The target is a bacterial UDP-glucose/GDP-mannose dehydrogenase C-terminal domain-containing protein.

Target sequence: MPRHVIGLIQDGLNEYEKAIKGSKILIIGVAYKPDIDDIRESPALDIIGLLKRKGADVVYHDPYIPQLIVEETFEMECVIDLNGAVSDADCVVIVTNHSNYDYEAILAASKCIVDTRNALGQLGRNNPKVFRL

Starting binder sequence: NRYIRKLERFIRRFKRARGNREEQMRILKELRRELKEMIEAMGLHDNVEAQMLLGYIKFARRSKMSEERFERFIRKLIAAIEQFIRFLRRNQ

Computed backbone of the complex, before any changes:
């Protein structure tokens, strides 16, 4: 799954002539499951690790996970200003579909968005910004 | 809005307590209590900003941090309080 997500991110960035290296990538949702504060075995950790090794500038937001550590070396803290981070990102990646996110607003502010959970539902249909699993 | 004034007061208290971890932990405990009351009164259990604040408080109470990491953490918490205040202002 994480490698397929990287492929979708590459596809999305390619539409804007950008490489993963040097791109700003926002991960939305890093908890293992929606609406919980458990990160153990979350695919987000693998995705972040792969992106960092490819030279991306990775940030994340998750209201239940204030901090995380990737590969026992990379400490990261949840971004505070979600709306600013979405607007600033070259690619937004939804990994955990928490129910309290405003997905319409996130989609509207995104340049390109990878949806791994069908969090966007109908909002993502026939939308050129949206790259789905 | 009296909840906004309370939250702004917490921000000032955290800033005055800079470098005083014991006092900042006392303020966190009070903030948790007040925040839970605010969430119940306003029906905000699913609000992203409120949940983030609760998460920060939970993390601070359960984690061992160096003094440097704790000060950085408190600055992040203040920013999270400011985000919640912005939400409350939008929904006055």
């Amino acid at each position: 799954m994480p490698r397929h997500v990287i492929g979708l991110i590459q596809d999305g960035l390619n539409e804007y002539e950008k490489a993963i290296k040097g791109s700003k990538i926002l991960i939305i949702g890093v908890a293992y499951k929606p609406d919980i504060d458990d990160i153990r075995e979350s695919p987000a950790l693998d995705i972040i690790g792969l992106l960092k090794r490819k030279g991306a500038d990775v940030v994340y937001h998750d209201p239940y996970i204030p901090q995380l550590i990737v590969e026992e070396t990379f400490e990261m803290e949840c971004v505070i200003d979600l709306n600013g981070a979405v607007s600033d990102a070259d690619c937004v990646v939804i990994v955990t579909n928490h129910s309290n996110y405003d997905y319409e607003a996130i989609l509207a502010a995104s340049k390109c968005i990878v949806d791994t959970r069908n969090a966007l539902g109908q909002l993502g249909r026939n939308n050129p910004k949206v790259f789905r699993l | 809005n009296r909840y906004i004034r309370k939250l702004e007061r917490f921000i000032r208290r955290f800033k005055r307590a800079r470098g005083n971890r014991e006092e900042q932990m006392r303020i966190l405990k009070e903030l948790r209590r007040e925040l839970k009351e605010m969430i119940e009164a306003m029906g905000l259990h699913d609000n992203v900003e409120a949940q983030m604040l609760l998460g920060y408080i939970k993390f601070a109470r359960r984690s061992k941090m160096s003094e440097e990491r704790f000060e950085r953490f408190i600055r992040k918490l203040i920013a999270a309080i400011e985000q919640f205040i912005r939400f409350l202002r939008r929904n006055q």

All structures and binding changes described here are computed predictions for each variant, not measurements.

## Mutant 1: M52A

M52A makes predicted binding weaker. In the starting design, M52 in the binder's helix 3 packs against target P63 and I80. With alanine there, the model cannot settle on a reliable placement for the binder. A methyl group is probably too short to fill the space between these nonpolar residues.

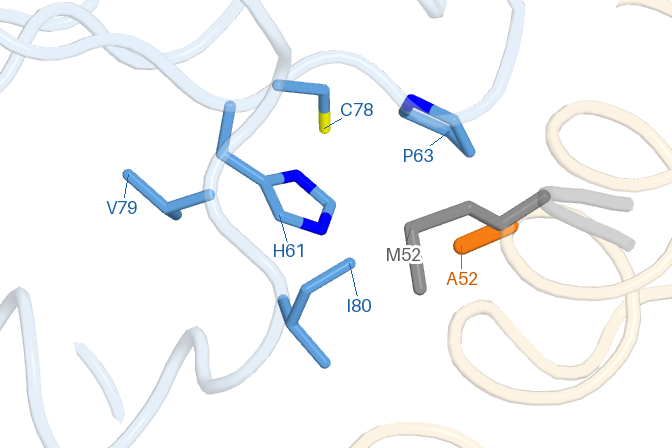
M52A near target H61, P63 and I80, with the old side chain in gray, the new one in orange and target residues in blue. In every panel, a dashed line is a polar contact in that particular model; the discussion ignores those that don't recur across predictions.

## Mutant 2: F73V

I'd call F73V neutral for predicted binding. F73, in the binder's helix 4, only grazes target Q67, and valine makes no consistent contact with the target. The ring seems to contribute little to the interface, and the starting design remains the running best.

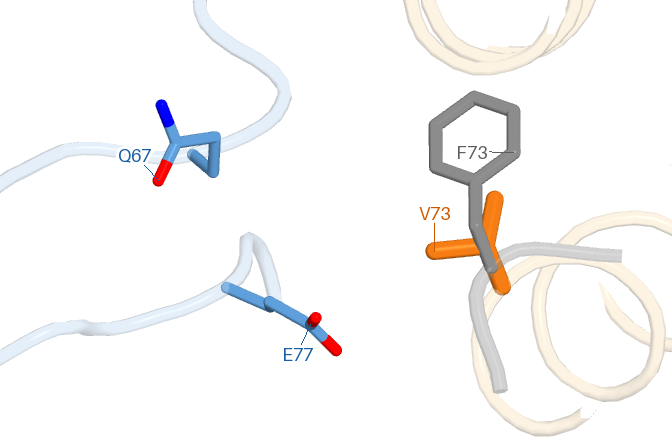
F73V with target Q67 and E77.

## Mutant 3: Y56P

Given Y56P, the model would expect diminished binding. Binder Y56 rests against target P66 and I80 from helix 3, whereas the proline variant has no dependable bound arrangement. Proline removes the aromatic ring and lacks the backbone NH needed in the middle of a helix, so it may distort the binding surface.

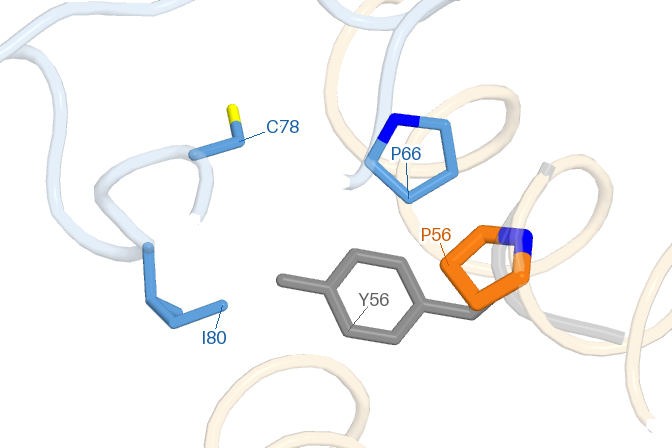
Y56P with target P66, C78 and I80.

## Mutant 4: Y56H

The Y56H variant is predicted to bind the target more avidly than the running best. Histidine keeps the tyrosine's packing on target P66 but not on I80. Elsewhere, binder M52 gains contact with target H61, and binder R69 loses its hydrogen bond to target Q67. The smaller ring may let helix 3 sit more snugly. Y56H is carried forward.

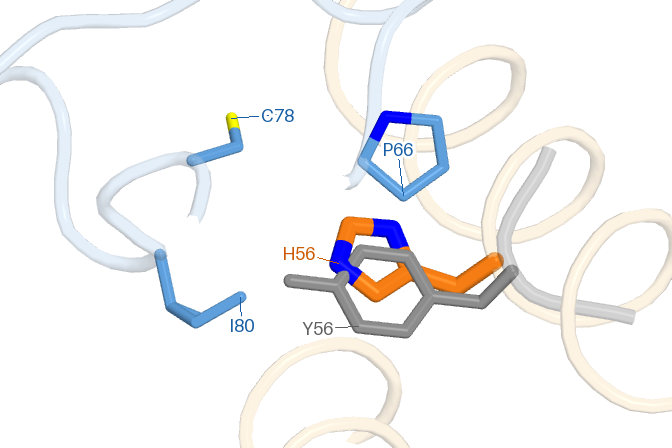
Y56H with target P66, C78 and I80.

## Mutant 5: H45E

H45E makes no real difference to predicted binding. Position 45 lies in a binder loop, where neither histidine nor glutamate touches the target consistently. Binder Q83 loses its packing on target D81, at no apparent cost. The mutation is not kept.

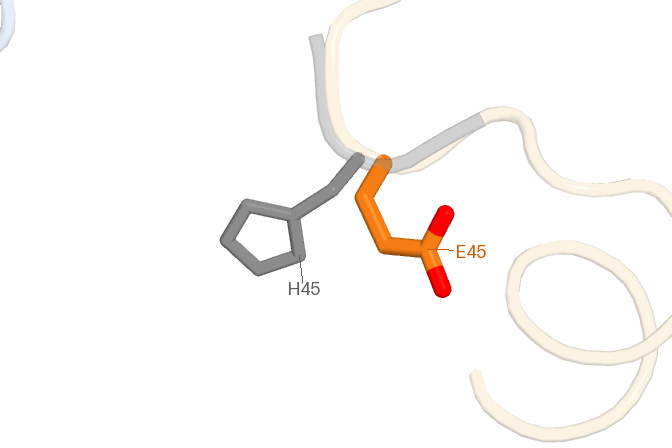
H45E, with no target residue close enough to be drawn.

## Mutant 6: M52I

I'd call M52I a heavy loser for predicted binding. Binder M52 lies against target H61, P63 and I80, and isoleucine no longer reaches I80. Binder H56 also comes off target P66, and binder A79 off target I80, although binder D46 gains a backbone hydrogen bond to target N100. Isoleucine branches right next to the backbone, which may crowd a site that flexible methionine fits.

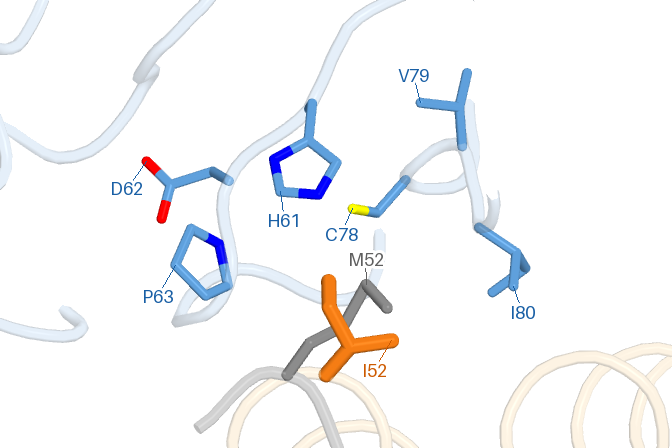
M52I with target H61, P63, C78 and I80.

## Mutant 7: F59Q

Given F59Q, the model would expect greatly diminished binding. F59, in the binder's helix 3, covers target P66 and Q67. Glutamine still touches P66 and hydrogen-bonds to Q67, while binder D46 picks up target N100 and binder M52 picks up target C78. However, binder H56 leaves target P66, and binder K76 loses its packing on target E77 and its hydrogen bond to the C78 backbone. A polar amide seems a poor substitute for a broad nonpolar ring here.

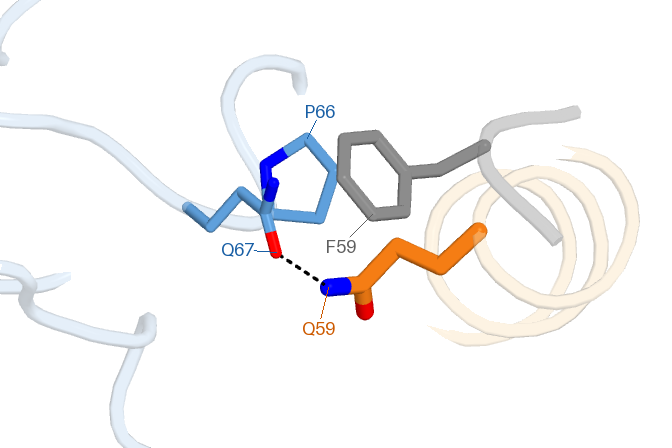
F59Q with target P66 and Q67.

## Mutant 8: K58H

The K58H variant is likely to bind the target about as well as the running best. K58 in the binder's helix 3 forms a salt bridge with target D37, and the shorter, mostly uncharged histidine finds no stable partner. The bridge appears dispensable, perhaps because water competes for these charges. Lysine stays.

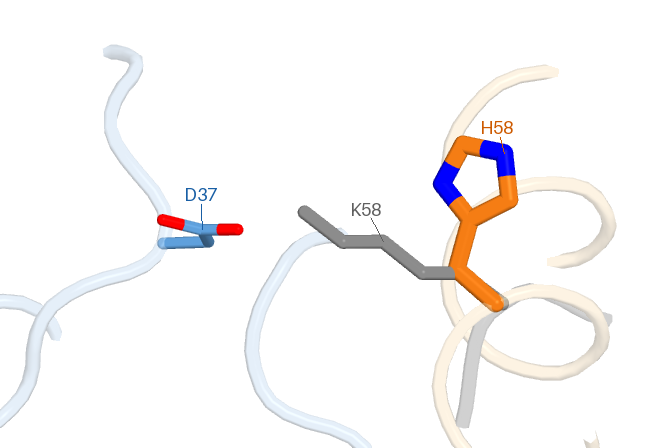
K58H with target D37.

## Mutant 9: H56R

H56R makes predicted binding weaker. Like histidine, arginine packs on target P66, and it adds a hydrogen bond to the backbone of target C78. Binder K76 loses its own bond to that backbone and its packing on target E77, while binder M52 loses target H61. The long, positive side chain may displace the lysine, so that its new bond merely replaces an existing one.

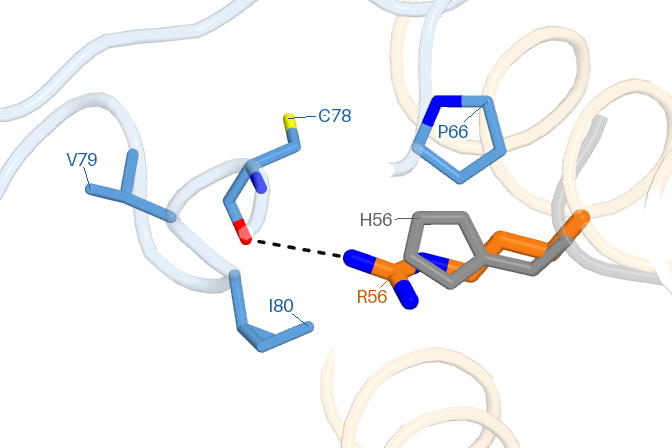
H56R with target P66, C78 and I80.

## Mutant 10: V48T

I'd call V48T a major loser for predicted binding. V48, early in the binder's helix 3, nestles against target P63, N100 and Y101. Threonine keeps N100 and Y101 but loses P63, and binder M52 loses target H61. Threonine has nearly the shape of valine, so the likely problem is a hydroxyl where the target favors a methyl group.

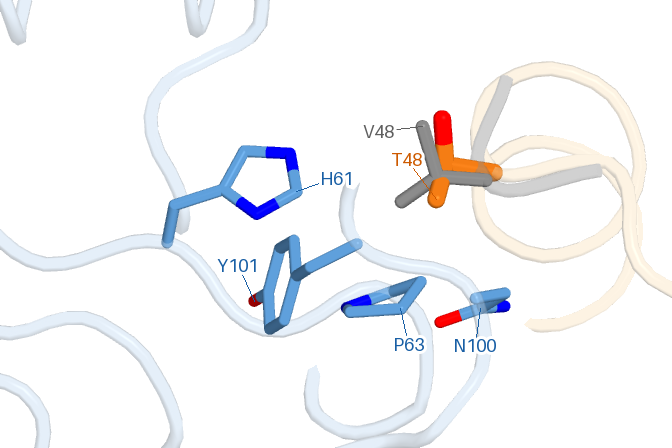
V48T with target H61, P63, N100 and Y101.

## Mutant 11: K76N

Given K76N, the model would expect essentially unaltered binding. From the binder's helix 4, K76 packs on target E77 and I80, forms a salt bridge with E77 and hydrogen-bonds to the C78 backbone. Asparagine offers only a hydrogen bond to E77. Meanwhile, binder R62 pairs with target D37, binder R69 bonds to target Q67, and binder M52 shifts from target I80 to C78. These rearrangements may offset the loss. The mutation is not kept.

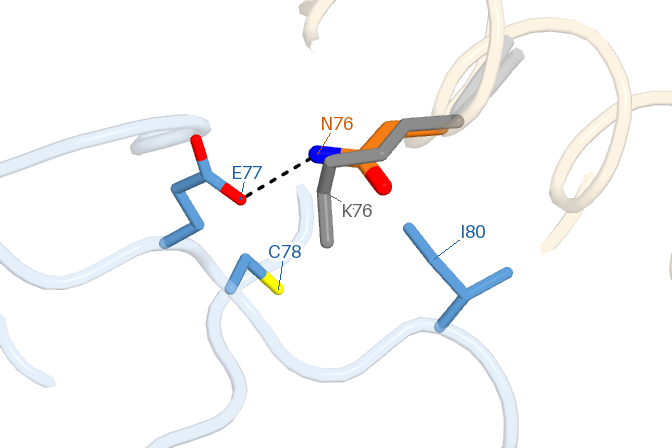
K76N with target E77, C78 and I80.

## Mutant 12: Q51P

The Q51P variant is expected to bind the target more avidly than the running best. Glutamine and proline both pack on target Y64, but with proline, binder N47 gains a backbone hydrogen bond to target N100 and binder V48 reaches target H61. Position 51 is near the start of helix 3, where proline is more easily accommodated. Its rigid ring may suit the tyrosine and help position the neighboring backbone. Q51P joins Y56H in the running best.

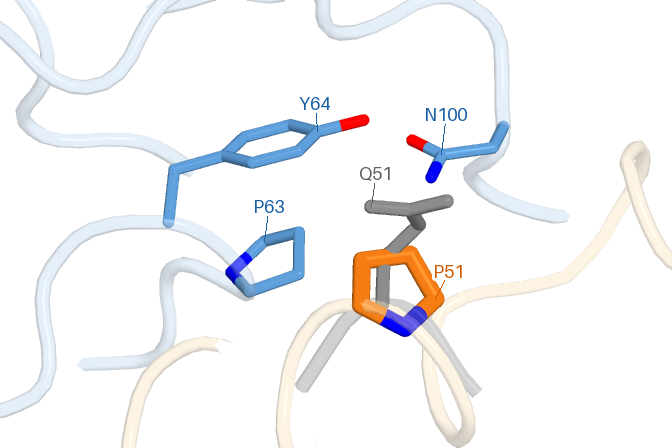
Q51P with target P63, Y64 and N100.

## Mutant 13: H45E

H45E, now made in the design carrying Q51P, makes predicted binding much weaker. Either side chain at this binder loop position only brushes target N100, and binder Q83 loses its packing on target I80. These contacts do not explain so large a drop. The same mutation was neutral earlier, so its predicted effect depends on the surrounding design.

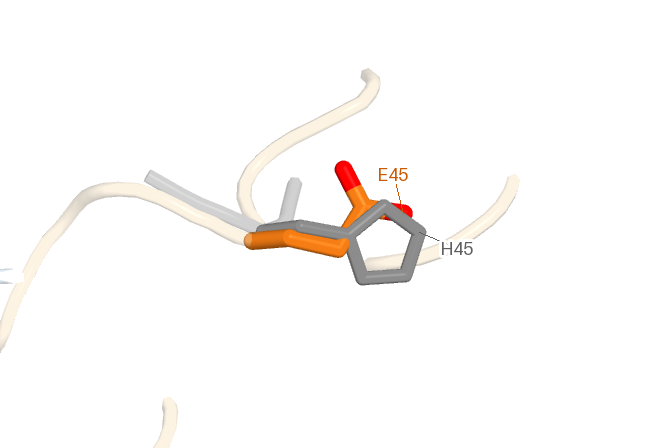
H45E in the design carrying Q51P, with no target residue near enough to be drawn.

## Mutant 14: F59L

I'd call F59L a loser for predicted binding. Leucine preserves the packing of binder F59 on target P66 and Q67. Binder P51 gains target P63, but binder M52 loses it, and binder H56 loses target I80. Together with F59Q, this suggests that nonpolar character helps at position 59 but that the larger, flat ring seats the helix best.

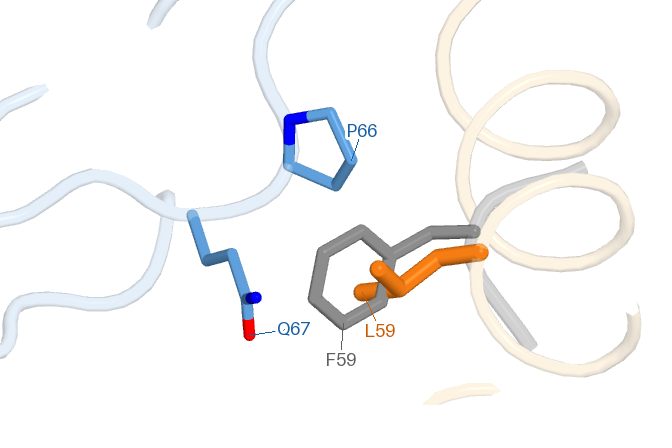
F59L with target P66 and Q67.

## Mutant 15: G55A

Given G55A, the model would expect improved binding. G55, in the binder's helix 3, makes only a glancing contact with target P66. Alanine packs against both Y64 and P66 of the target. Its methyl group probably fills a small gap, and alanine also favors a helix more than glycine does. G55A is carried forward with Q51P and Y56H.

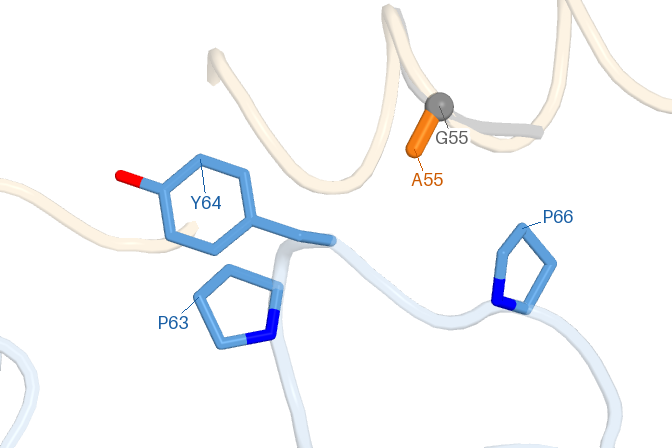
G55A with target P63, Y64 and P66.

## Mutant 16: V48P

The V48P variant is likely to bind the target less avidly than the running best. Binder V48 now contacts target H61, P63, N100 and Y101, of which proline retains only P63 and Y101. Binder H56 also loses target I80. Proline is nonpolar, but its ring folds back onto the backbone and probably cannot fill the site as valine's branches do.

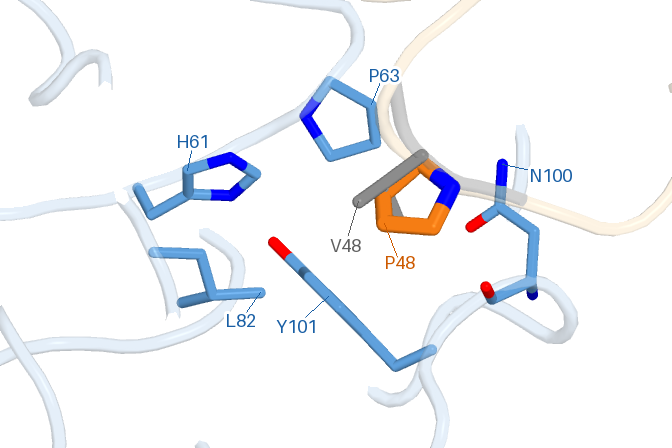
V48P with target H61, P63, N100 and Y101.

## Mutant 17: M52L

M52L makes predicted binding no different. Leucine keeps the methionine's packing on target H61 and P63 and its backbone-to-backbone hydrogen bond with P63. It loses target I80, which binder A79 now packs against. Isoleucine also lost I80 yet fared far worse, albeit in an earlier design, so the position of the branch may matter more than that contact. Methionine stays.

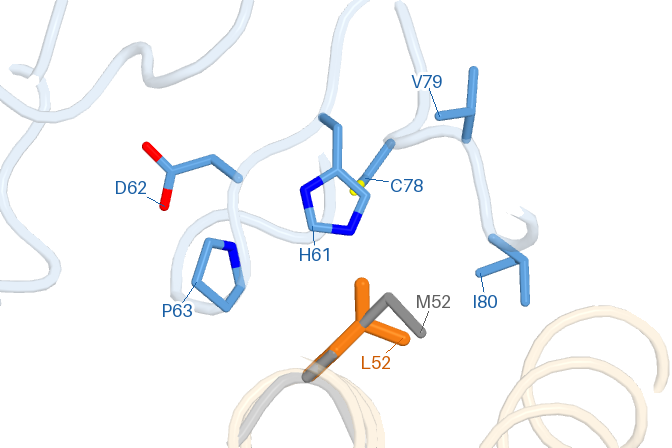
M52L with target H61, P63, C78 and I80.

## Mutant 18: A55L

I'd call A55L a severe loser for predicted binding. Binder A55 fits against target Y64 and P66, but with leucine the model finds no convincing way to dock the binder. The gap seems to hold a methyl group and little more, so a larger side chain would push helix 3 away.

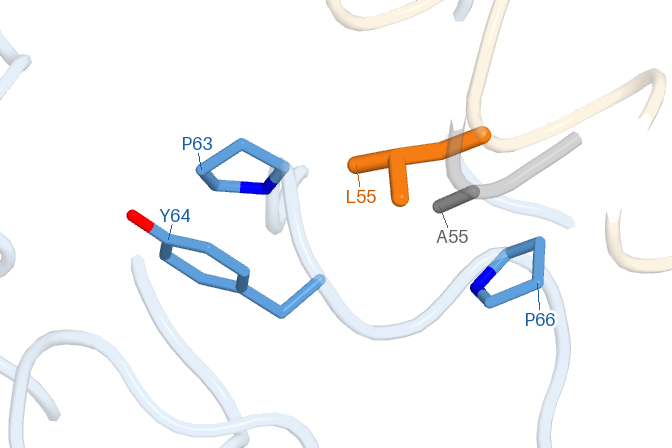
A55L with target P63, Y64 and P66.

## Mutant 19: A79E

Given A79E, the model would expect binding to be about unaltered. A79 in the binder's helix 4 is only in marginal contact with target I80, and the longer glutamate packs against it. Any benefit may be canceled by bringing a charge near a nonpolar residue. The mutation is not kept.

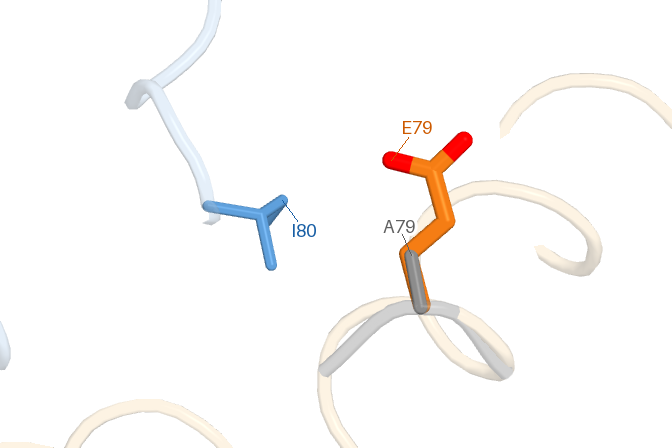
A79E with target I80.

## The overall best design

The overall best comes from mutant 15 and carries Q51P, G55A and Y56H, all in helix 3. It is predicted to bind far better than the starting design, and the model is confident in its interface.

Final binder sequence: NRYIRKLERFIRRFKRARGNREEQMRILKELRRELKEMIEAMGLHDNVEAPMLLAHIKFARRSKMSEERFERFIRKLIAAIEQFIRFLRRNQ

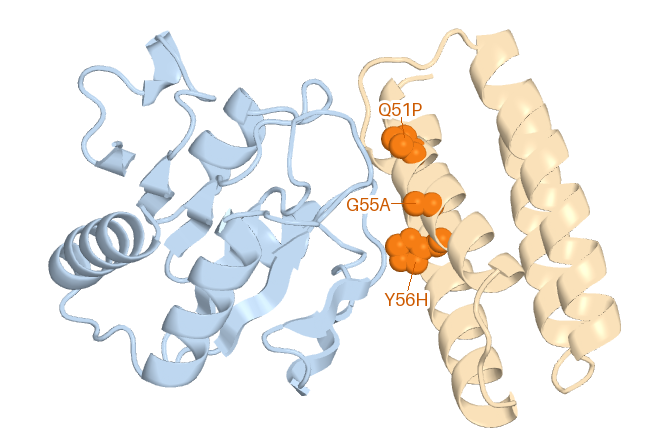
The whole final complex, with the target in pale blue, the binder in pale orange and the side chains that differ from the start as orange spheres.

## What this target wants from a binder

The predictions favor a closely fitted, largely nonpolar face of binder helix 3 laid over target H61, P63, Y64, P66 and I80. At binder position 48, valine is preferred against target H61, P63, N100 and Y101. Proline at 51 suits target Y64 and comes with a backbone hydrogen bond from binder N47 to target N100. Position 52 calls for methionine or leucine over target H61 and P63, and position 55 for alanine against target Y64 and P66. Of the residues tried, histidine does best at 56, beside target P66 and I80, and phenylalanine at 59, over target P66 and Q67.

The surrounding polar contacts look more forgiving. Binder K58 pairs with target D37, and on helix 4, R69 pairs with target E75, and R72 and K76 with target E77. Replacing K58 or K76 individually leaves predicted binding about the same, as do the changes tried at binder positions 73 and 79.

The predictions argue against polar replacements for binder V48 or F59, leucine at 59, alanine or isoleucine at 52, bulk at 55, arginine at 56, and proline at 48 or 56. They also disfavor glutamate at 45 once P51 is present. Overall, they reward side chains that match the size and shape of each site, and an added hydrogen bond does not make up for disturbed packing.